Reshaping a helical minibinder against a DUF2004 domain-containing protein

The starting design is a 63-residue, three-helix minibinder that lays its second and third helices against a largely acidic face of the target, a DUF2004 domain-containing protein from Oceanirhabdus. All structures and changes in binding described here come from computation, and none has been checked by experiment.

Target sequence: MLKQELIDFLNDNNLEFIDILKDEEDYTIFRMSYKFDKLELEGANAYADEECDGDKDEWNYDFFLPYLNDMAVDNVNDILDDFCEDELDFQFIAFDVPIEETKYNDFICSISIKDNGVNLEEYLLEVME

Starting binder: SPKTLEELVEEAKRKLKERGIKRFKSLRKLLQEWGKEMEENGKTILEYAALYKEVKAEWRALR

The two are predicted to dock like this:
């Protein structure tokens, strides 16, 4: 069920479509990224500066990266809810924000018709072995 | 005279309602506009982060 409408919607919401893992008539599983804007990144920096008492590893792994990850998860939930409304179901799994590239948070997502029975975690366990 | 954080939050919430913002895309644009408003009123990035959370919570409640 992958459609240009979904790809256009992602792009309109500062999400980047990466690739398709599975595409069926009544569901799709795909990868995408959430792109942080400048103020979101600055907010995470300021938060980590305020909260961290320790070294740079604590600053990154206990404060900065988790803050970004939590924000991305929260926003992706709202964005996909806008697309799906009452018509579709969605699921997603967020990767950690990598210390080497903090401008993006990657996700694996599923979008399906209601009551399809798709379980993203089960799919990933099957594929990843 | 610079506006307070509370005034800026209330103005942002008012704009949210005036523009009839229903979609996250439009909310994101409003929050980016308020980044400029916060800077012009001498507010910190932490104050902007607080405004961001509060305005987004209002948007969720309205939609």
């Amino acid at each position: 069920m992958l459609k240009q409408e979904l790809i256009d919607f992602l792009n309109d919401n500062n999400l980047e479509f990466i690739d398709i893992l599975k595409d069926e008539e009544d569901y799709t599983i795909f990868r995408m990224s959430y792109k942080f804007d400048k103020l979101e990144l600055e907010g995470a920096n300021a938060y980590a500066d305020e909260e961290c008492d320790g070294d740079k590893d604590e600053w990154n792994y206990d404060f900065f990266l988790p803050y970004l990850n939590d924000m991305a998860v929260d926003n992706v939930n709202d964005i996909l809810d806008d697309f799906c409304e009452d018509e579709l179901d969605f699921q997603f799994i967020a990767f950690d924000v990598p210390i080497e590239e903090t401008k993006y948070n990657d996700f694996i997502c599923s979008i399906s018709i209601k009551d399809n029975g798709v379980n993203l975690e089960e799919y990933l366990l099957e594929v990843m072995e | 005279s610079p506006k307070t954080l509370e005034e800026l939050v209330e103005e942002a919430k008012r704009k949210l309602k005036e523009r009839g913002i229903k979609r996250f895309k439009s909310l994101r644009k409003l929050l980016q506009e308020w980044g400029k408003e916060m800077e012009e009123n001498g507010k910190t990035i932490l104050e902007y982060a607080a405004l961001y959370k509060e305005v987004k919570a209002e948007w969720r409640a309205l939609r």

Helix 3 of the binder spans two patches. At one end, I45, L46 and Y48 rest against the target helix carrying L39, E42, A46 and E50. At the other, K56, W59, R60 and the terminal R63 face the target's D74, D78, D81 and D82. Between them, binder Y52 hydrogen-bonds to target E40 and N75. From helix 2, F24 sits on target N75, D78 and I79, while R28 reaches target D37 and E40. Changes are always to the binder, and each mutant is made from and compared with the parent, meaning the best design so far.

1. The first mutant combines L46F, R60L and R63H. L46 lies against target A46 and E50, while the arginines form salt bridges, R60 with target D74 and D78 and R63 with D78, D81 and D82. The combination is predicted to weaken binding greatly. No reliable complex emerges, so the new side chains cannot be placed with confidence. Removing positive charge opposite the aspartates is a plausible cause, though the larger ring at 46 could contribute.

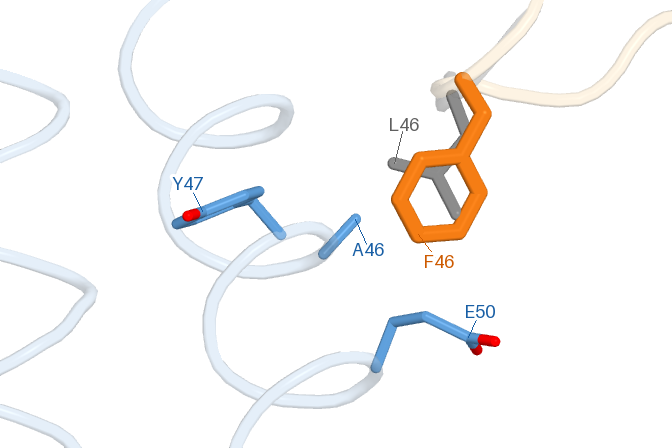
The L46F site with target A46, Y47 and E50, showing the old side chain in gray, the new one in orange and target residues in blue. In every panel, a dashed line is a polar contact in that particular model; the text follows the consensus of the predictions, so the two can differ.

2. L46V comes with K56L and W59F. Besides the L46 patch, this involves K56, which pairs with target D74 and D78 and hydrogen-bonds to N75, and W59, which rests on D78. The mutant underperforms badly in silico, and its position on the target is uncertain. Leucine cannot make the lysine's polar bonds, and the other two side chains shrink, so any of the three could be responsible.

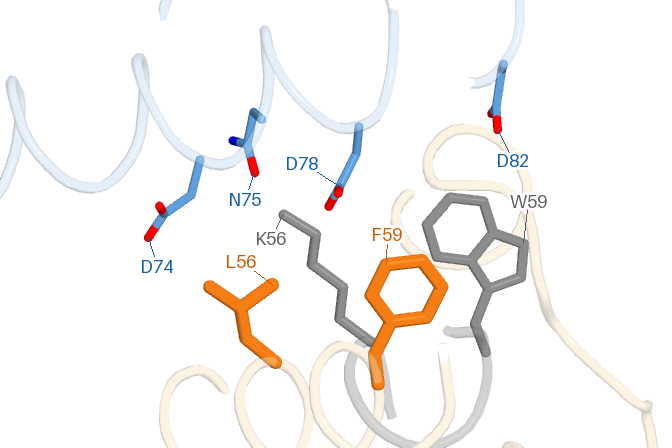
K56L and W59F beside target D74, N75, D78 and D82.

3. R23K, K56N and R63S are made together. R23, in the loop before helix 2, forms a salt bridge with target E85, and K56 and R63 bind the aspartate cluster. The modelled interaction gets much weaker, with no dependable docking. Position 23 stays positive, so suspicion falls on the charges lost at 56 and 63.

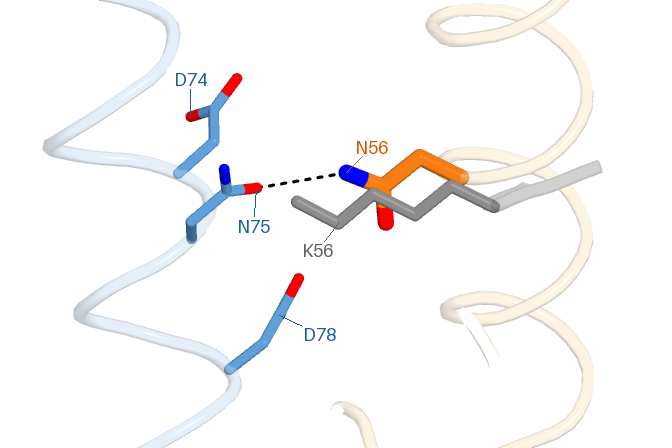
K56N with target D74, N75 and D78.

4. R23K is now made alone, at the arginine that pairs with target E85. It is predicted to strengthen binding, and the mutant becomes the parent. Lysine keeps the salt bridge and also lies against target D82, perhaps because its slimmer tip fits there more easily. This makes K56N and R63S the likelier causes of the previous result.

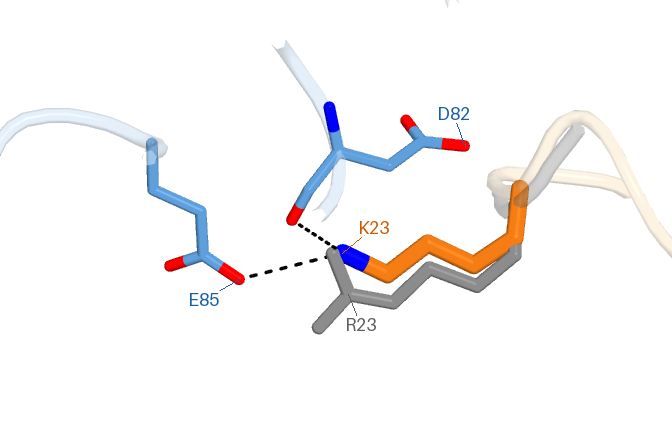
R23K next to target D82 and E85.

5. This mutant carries S26G, G35H and R60H. In helix 2, S26 has no lasting contact with the target and G35 only grazes target L39, while R60 in helix 3 bridges to D74 and D78. The set outperforms the parent in silico, and all three changes are carried forward. H35 now packs against L39, H60 hydrogen-bonds to D78, and G26 stays clear of the target. Binder F24 adds packing against D78, although K25, R28 and Q32 give up some contacts. Covering the greasy L39 side chain may be the benefit, but no change is tested alone. Arginine at 60 is evidently dispensable in this setting.

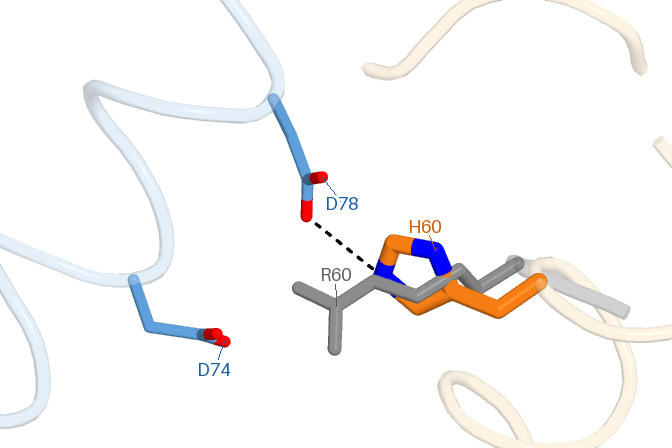
R60H facing target D74 and D78.

6. A49L enlarges a helix 3 alanine that just brushes target Y67. Predicted binding is essentially unchanged, so the parent stays. The leucine reaches target G43 and binder I45 picks up L39 and G43, but binder L46 loses its contact with Y47. The extra bulk seems to redistribute the packing without improving it.

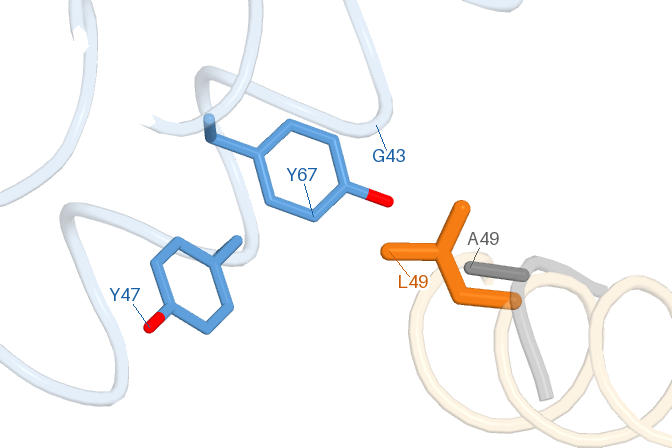
A49L among target G43, Y47 and Y67.

7. W59R replaces the tryptophan lying on target D78. The change is expected to hurt considerably. The arginine does form salt bridges with D78 and D82, but binder F24 loses its packing against D78. The broad indole ring probably supplies a shape that a flexible charged chain cannot, even on so acidic a surface.

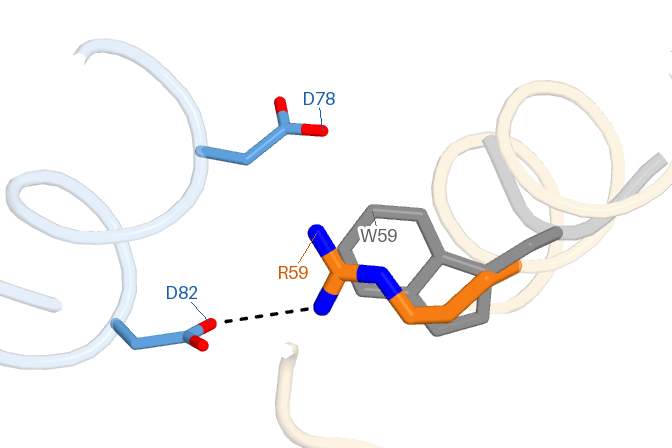
W59R with target D78 and D82.

8. I45M alters the helix 3 residue that sits against target E42. The modelled interaction is about as strong as before, and the change is not kept. Methionine spreads over target L39, E42, G43 and A46, and binder Q32 and Y52 regain hydrogen bonds to D37 and E40, while binder L46 slips off Y47. The wider contact may be offset by the cost of ordering a more flexible side chain.

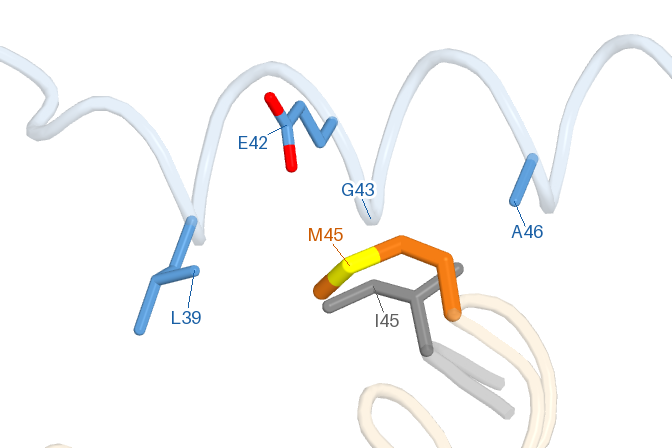
I45M against target L39, E42, G43 and A46.

9. K56Y puts an aromatic ring in place of the lysine that binds target D74, N75 and D78. Binding is predicted to weaken sharply, and no trustworthy arrangement of the complex is found. This single change shows that position 56 is sensitive in its own right. Tyrosine is both neutral and bulky, and the lost charge would also fit the earlier mutants containing K56L and K56N.

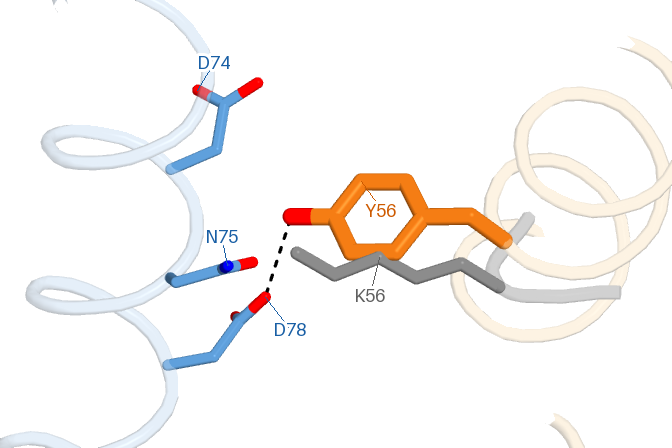
K56Y near target D74, N75 and D78.

10. K23S, K25Q and R63Y each replace a basic residue. K23 engages target D82 and E85, K25 skims D12, N13 and D82, and R63 pairs with D81 and D82. In silico, the mutant falls far short of the parent. Q25 gains a hydrogen bond to the target's D12 backbone, but S23 hardly reaches D82, Y63 finds no stable partner, and binder Y52 lets go of N75. The missing salt bridges at 23 and 63 are the most likely cost.

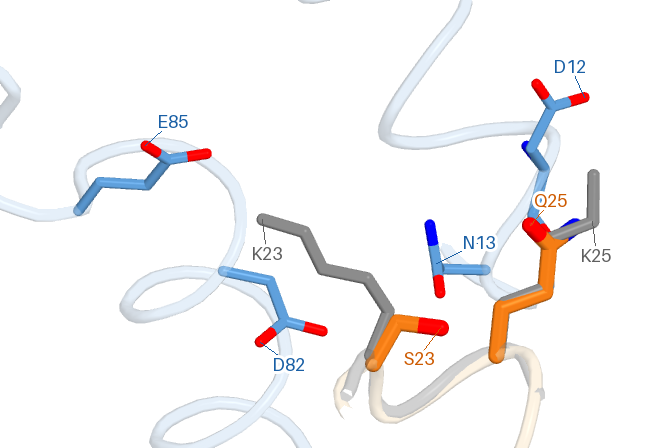
K25Q and K23S with target D12, N13, D82 and E85.

11. Next come K25L, I45T and W59F. K25 is only loosely in contact with the target, I45 rests on E42, and W59 on D78. Together they are expected to hurt binding. L25 remains as peripheral as the lysine, T45 touches target E42 and A46, and F59 largely loses D78. Binder L46 also leaves Y47. Reduced hydrophobic bulk at 45, 59 or both could explain the decline.

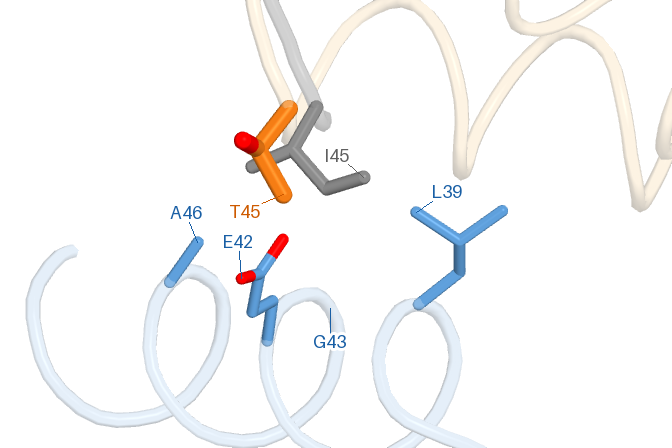
I45T beside target L39, E42, G43 and A46.

12. I45V trims a single carbon from the isoleucine on target E42. The modelled interaction gets weaker. Valine still touches E42, so the contacts offer no clear explanation. Since methionine is tolerated, the site may need a nonpolar side chain with at least the reach of isoleucine, which threonine also lacks.

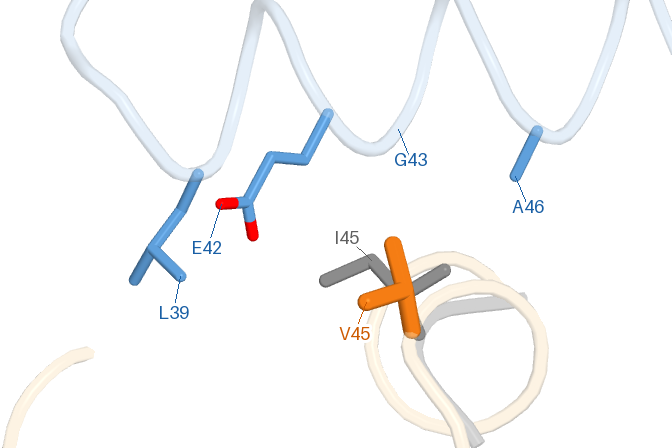
I45V with target L39, E42, G43 and A46.

13. A49I, K56R and H60N all fall in helix 3. A49 is just within reach of target Y67, K56 holds D74, N75 and D78, and H60 hydrogen-bonds to D78. A large loss of binding is predicted. I49 packs on target G43. R56 keeps its bonds to N75 and D78 but trades the D74 salt bridge for packing and a backbone hydrogen bond, and N60 scarcely meets D78. Binder L46 and Y52 lose Y47 and N75, respectively. Lysine's geometry may matter as well as its charge, but the three changes cannot be separated.

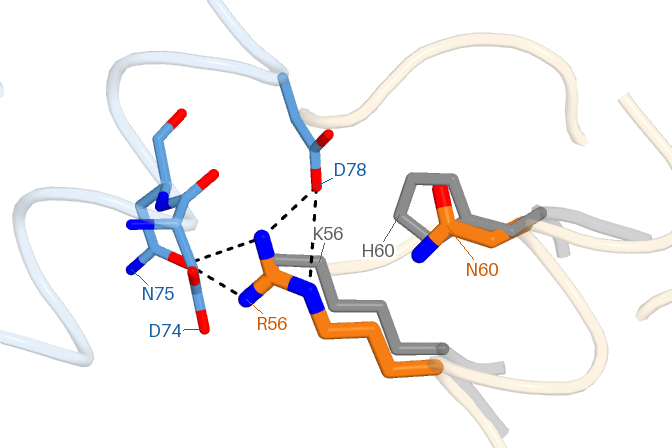
K56R and H60N opposite target D74, N75 and D78.

14. R28F is combined with L46E and Y48Q. R28 hydrogen-bonds to target Y34 and pairs with D37 and E40, L46 covers target A46, Y47 and E50, and Y48 lies on L39. The mutant underperforms by a wide margin in silico and has no well-defined binding mode. Each change is a plausible cause, since R28F removes salt bridges, L46E brings an acid toward E50, and Y48Q takes a ring away from L39.

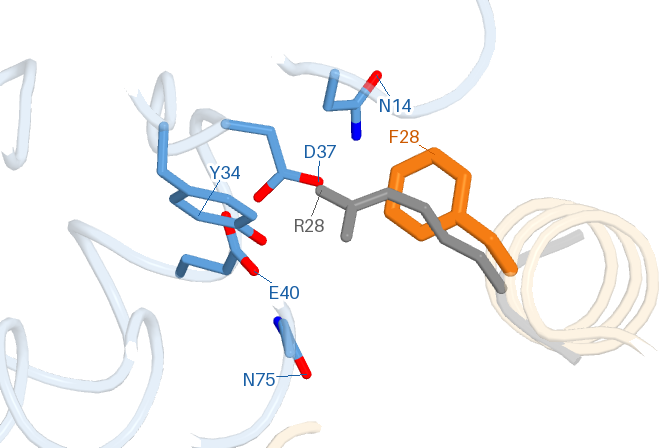
R28F amid target N14, Y34, D37, E40 and N75.

15. Q32K changes a helix 2 glutamine that has only a marginal contact with target D37 in this parent. It is expected neither to help nor to hurt, and Q32 is retained. The lysine forms a salt bridge with D37, but that aspartate already pairs with binder R28, so a second positive partner may add little.

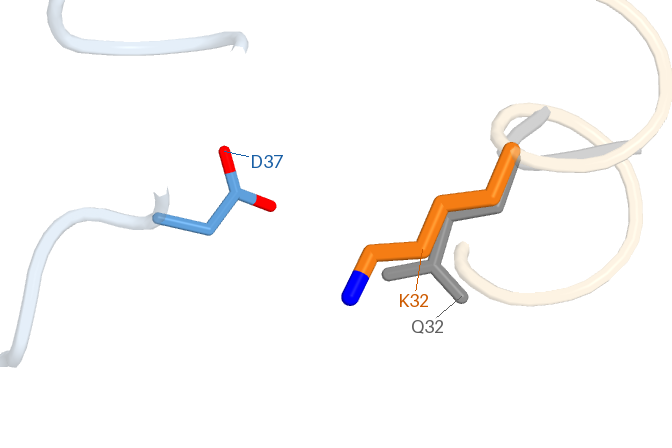
Q32K beside target D37.

16. K22R swaps one base for another at a loop position that lightly brushes target D82. Predicted binding holds about level, and the parent stays. Arginine makes no more of D82 than lysine does, as one might expect at the rim of the interface.

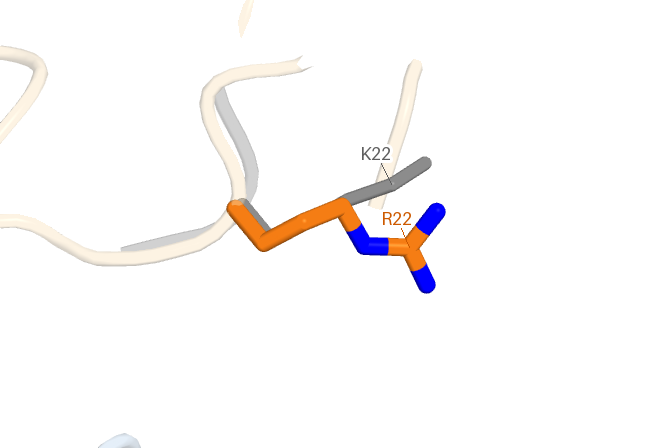
The K22R site, with no target residue near enough to be drawn.

17. R28E, I45W and A49V involve the arginine bound to target Y34, D37 and E40, the isoleucine on E42, and the alanine near Y67. The modelled interaction becomes far weaker. E28 now sits close to the like-charged target E40, and binder K56 loses its D74 salt bridge. W45 lies across target L39, G43 and A46, while V49 remains at the fringe of Y67. Charge reversal at 28 is the leading suspect, although the tryptophan's bulk may also shift helix 3.

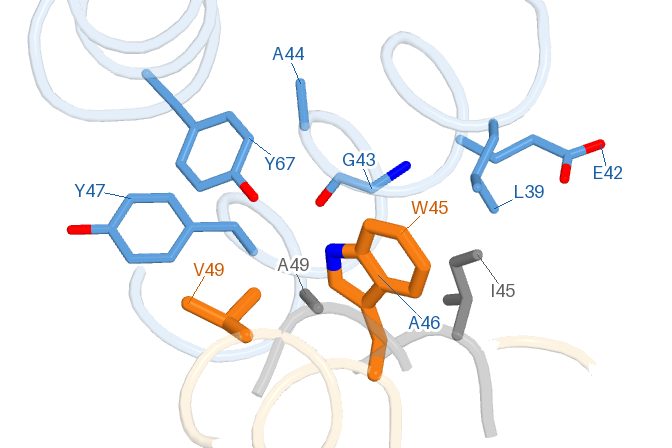
I45W and A49V with target L39, E42, G43, A44, A46, Y47 and Y67.

18. K15L, E39V and Y52F each introduce a more hydrophobic side chain. Binder K15 in helix 1 and E39 in helix 2 have no persistent target partners, while Y52 hydrogen-bonds to target N75. The trio is predicted to strengthen binding and becomes the parent. None of the new side chains holds a steady contact with the target, yet binder K25 settles on D12, Q32 bonds to D37, and I45 reaches L39. The benefit may be indirect, through the binder's own packing or the removal of an acid from a binder facing an acidic target, and cannot be assigned to one change.

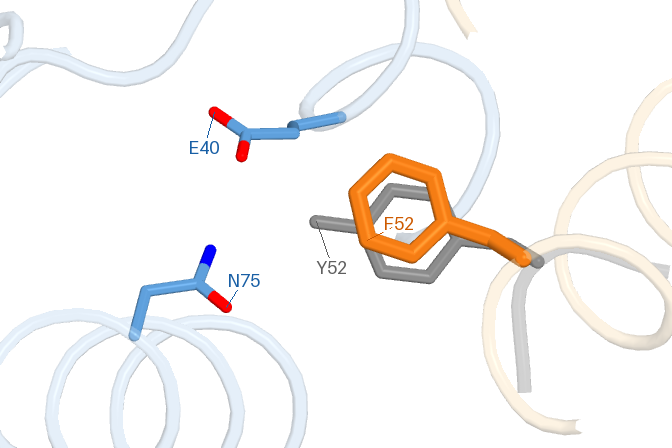
Y52F near target E40 and N75.

19. F24E, H35Y and I45T are made together. F24 packs against target N75, D78 and I79, with a backbone hydrogen bond to D82. H35 covers target L39, and I45 spans L39, E42 and G43. The changes are expected to hurt severely, and the binder can no longer be placed with confidence. Glutamate at 24 would exchange a packed ring for a negative charge beside the aspartates, a likely cause, though the other changes may add to it.

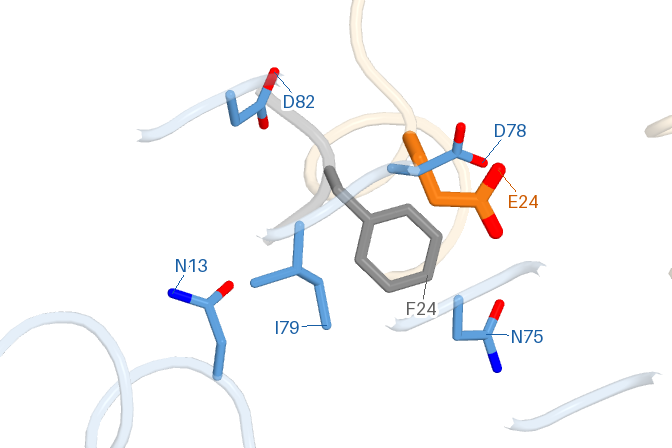
F24E with target N13, N75, D78, I79 and D82.

The best design overall is mutant 18, which carries K15L, R23K, S26G, G35H, E39V, Y52F and R60H. Its interface is modelled with confidence, and it is predicted to bind much more strongly than the starting design.

Final binder: SPKTLEELVEEAKRLLKERGIKKFKGLRKLLQEWHKEMVENGKTILEYAALFKEVKAEWHALR

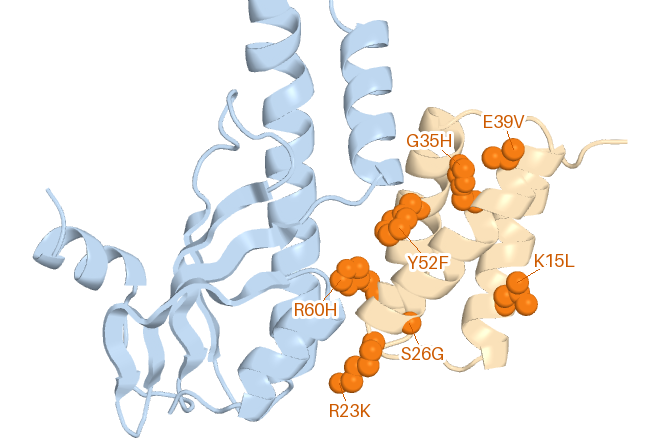
The whole final complex, with the target in pale blue, the binder in pale orange and the side chains that differ from the start as orange spheres.

Against this target, the predictions favor well-placed positive charges interspersed with aromatic and aliphatic packing. On the binder, they favor lysine at 56 for target D74, N75 and D78, and lysine at 23 for D82 and E85. The arginines at 28, facing D37 and E40, and at 63, facing D81 and D82, also look worth keeping, though they are only ever changed alongside other residues. Histidine serves at 60 as a hydrogen-bonding partner for D78.

For packing, the favored design keeps W59 on target D78 and F24 on N75, D78 and I79. Binder H35, I45 and Y48 gather around target L39, with L46 over target A46, Y47 and E50. Position 45 appears to need isoleucine or a comparable side chain such as methionine, and the hydroxyl at 52 can be spared.

The predictions argue against neutralizing the key basic residues, shortening I45, replacing W59 with arginine or, on the evidence of combined changes, putting acids at 24, 28 or 46. Extra contacts alone are a poor guide, since added packing at 45 or 49 and a new salt bridge at 32 bring no predicted gain.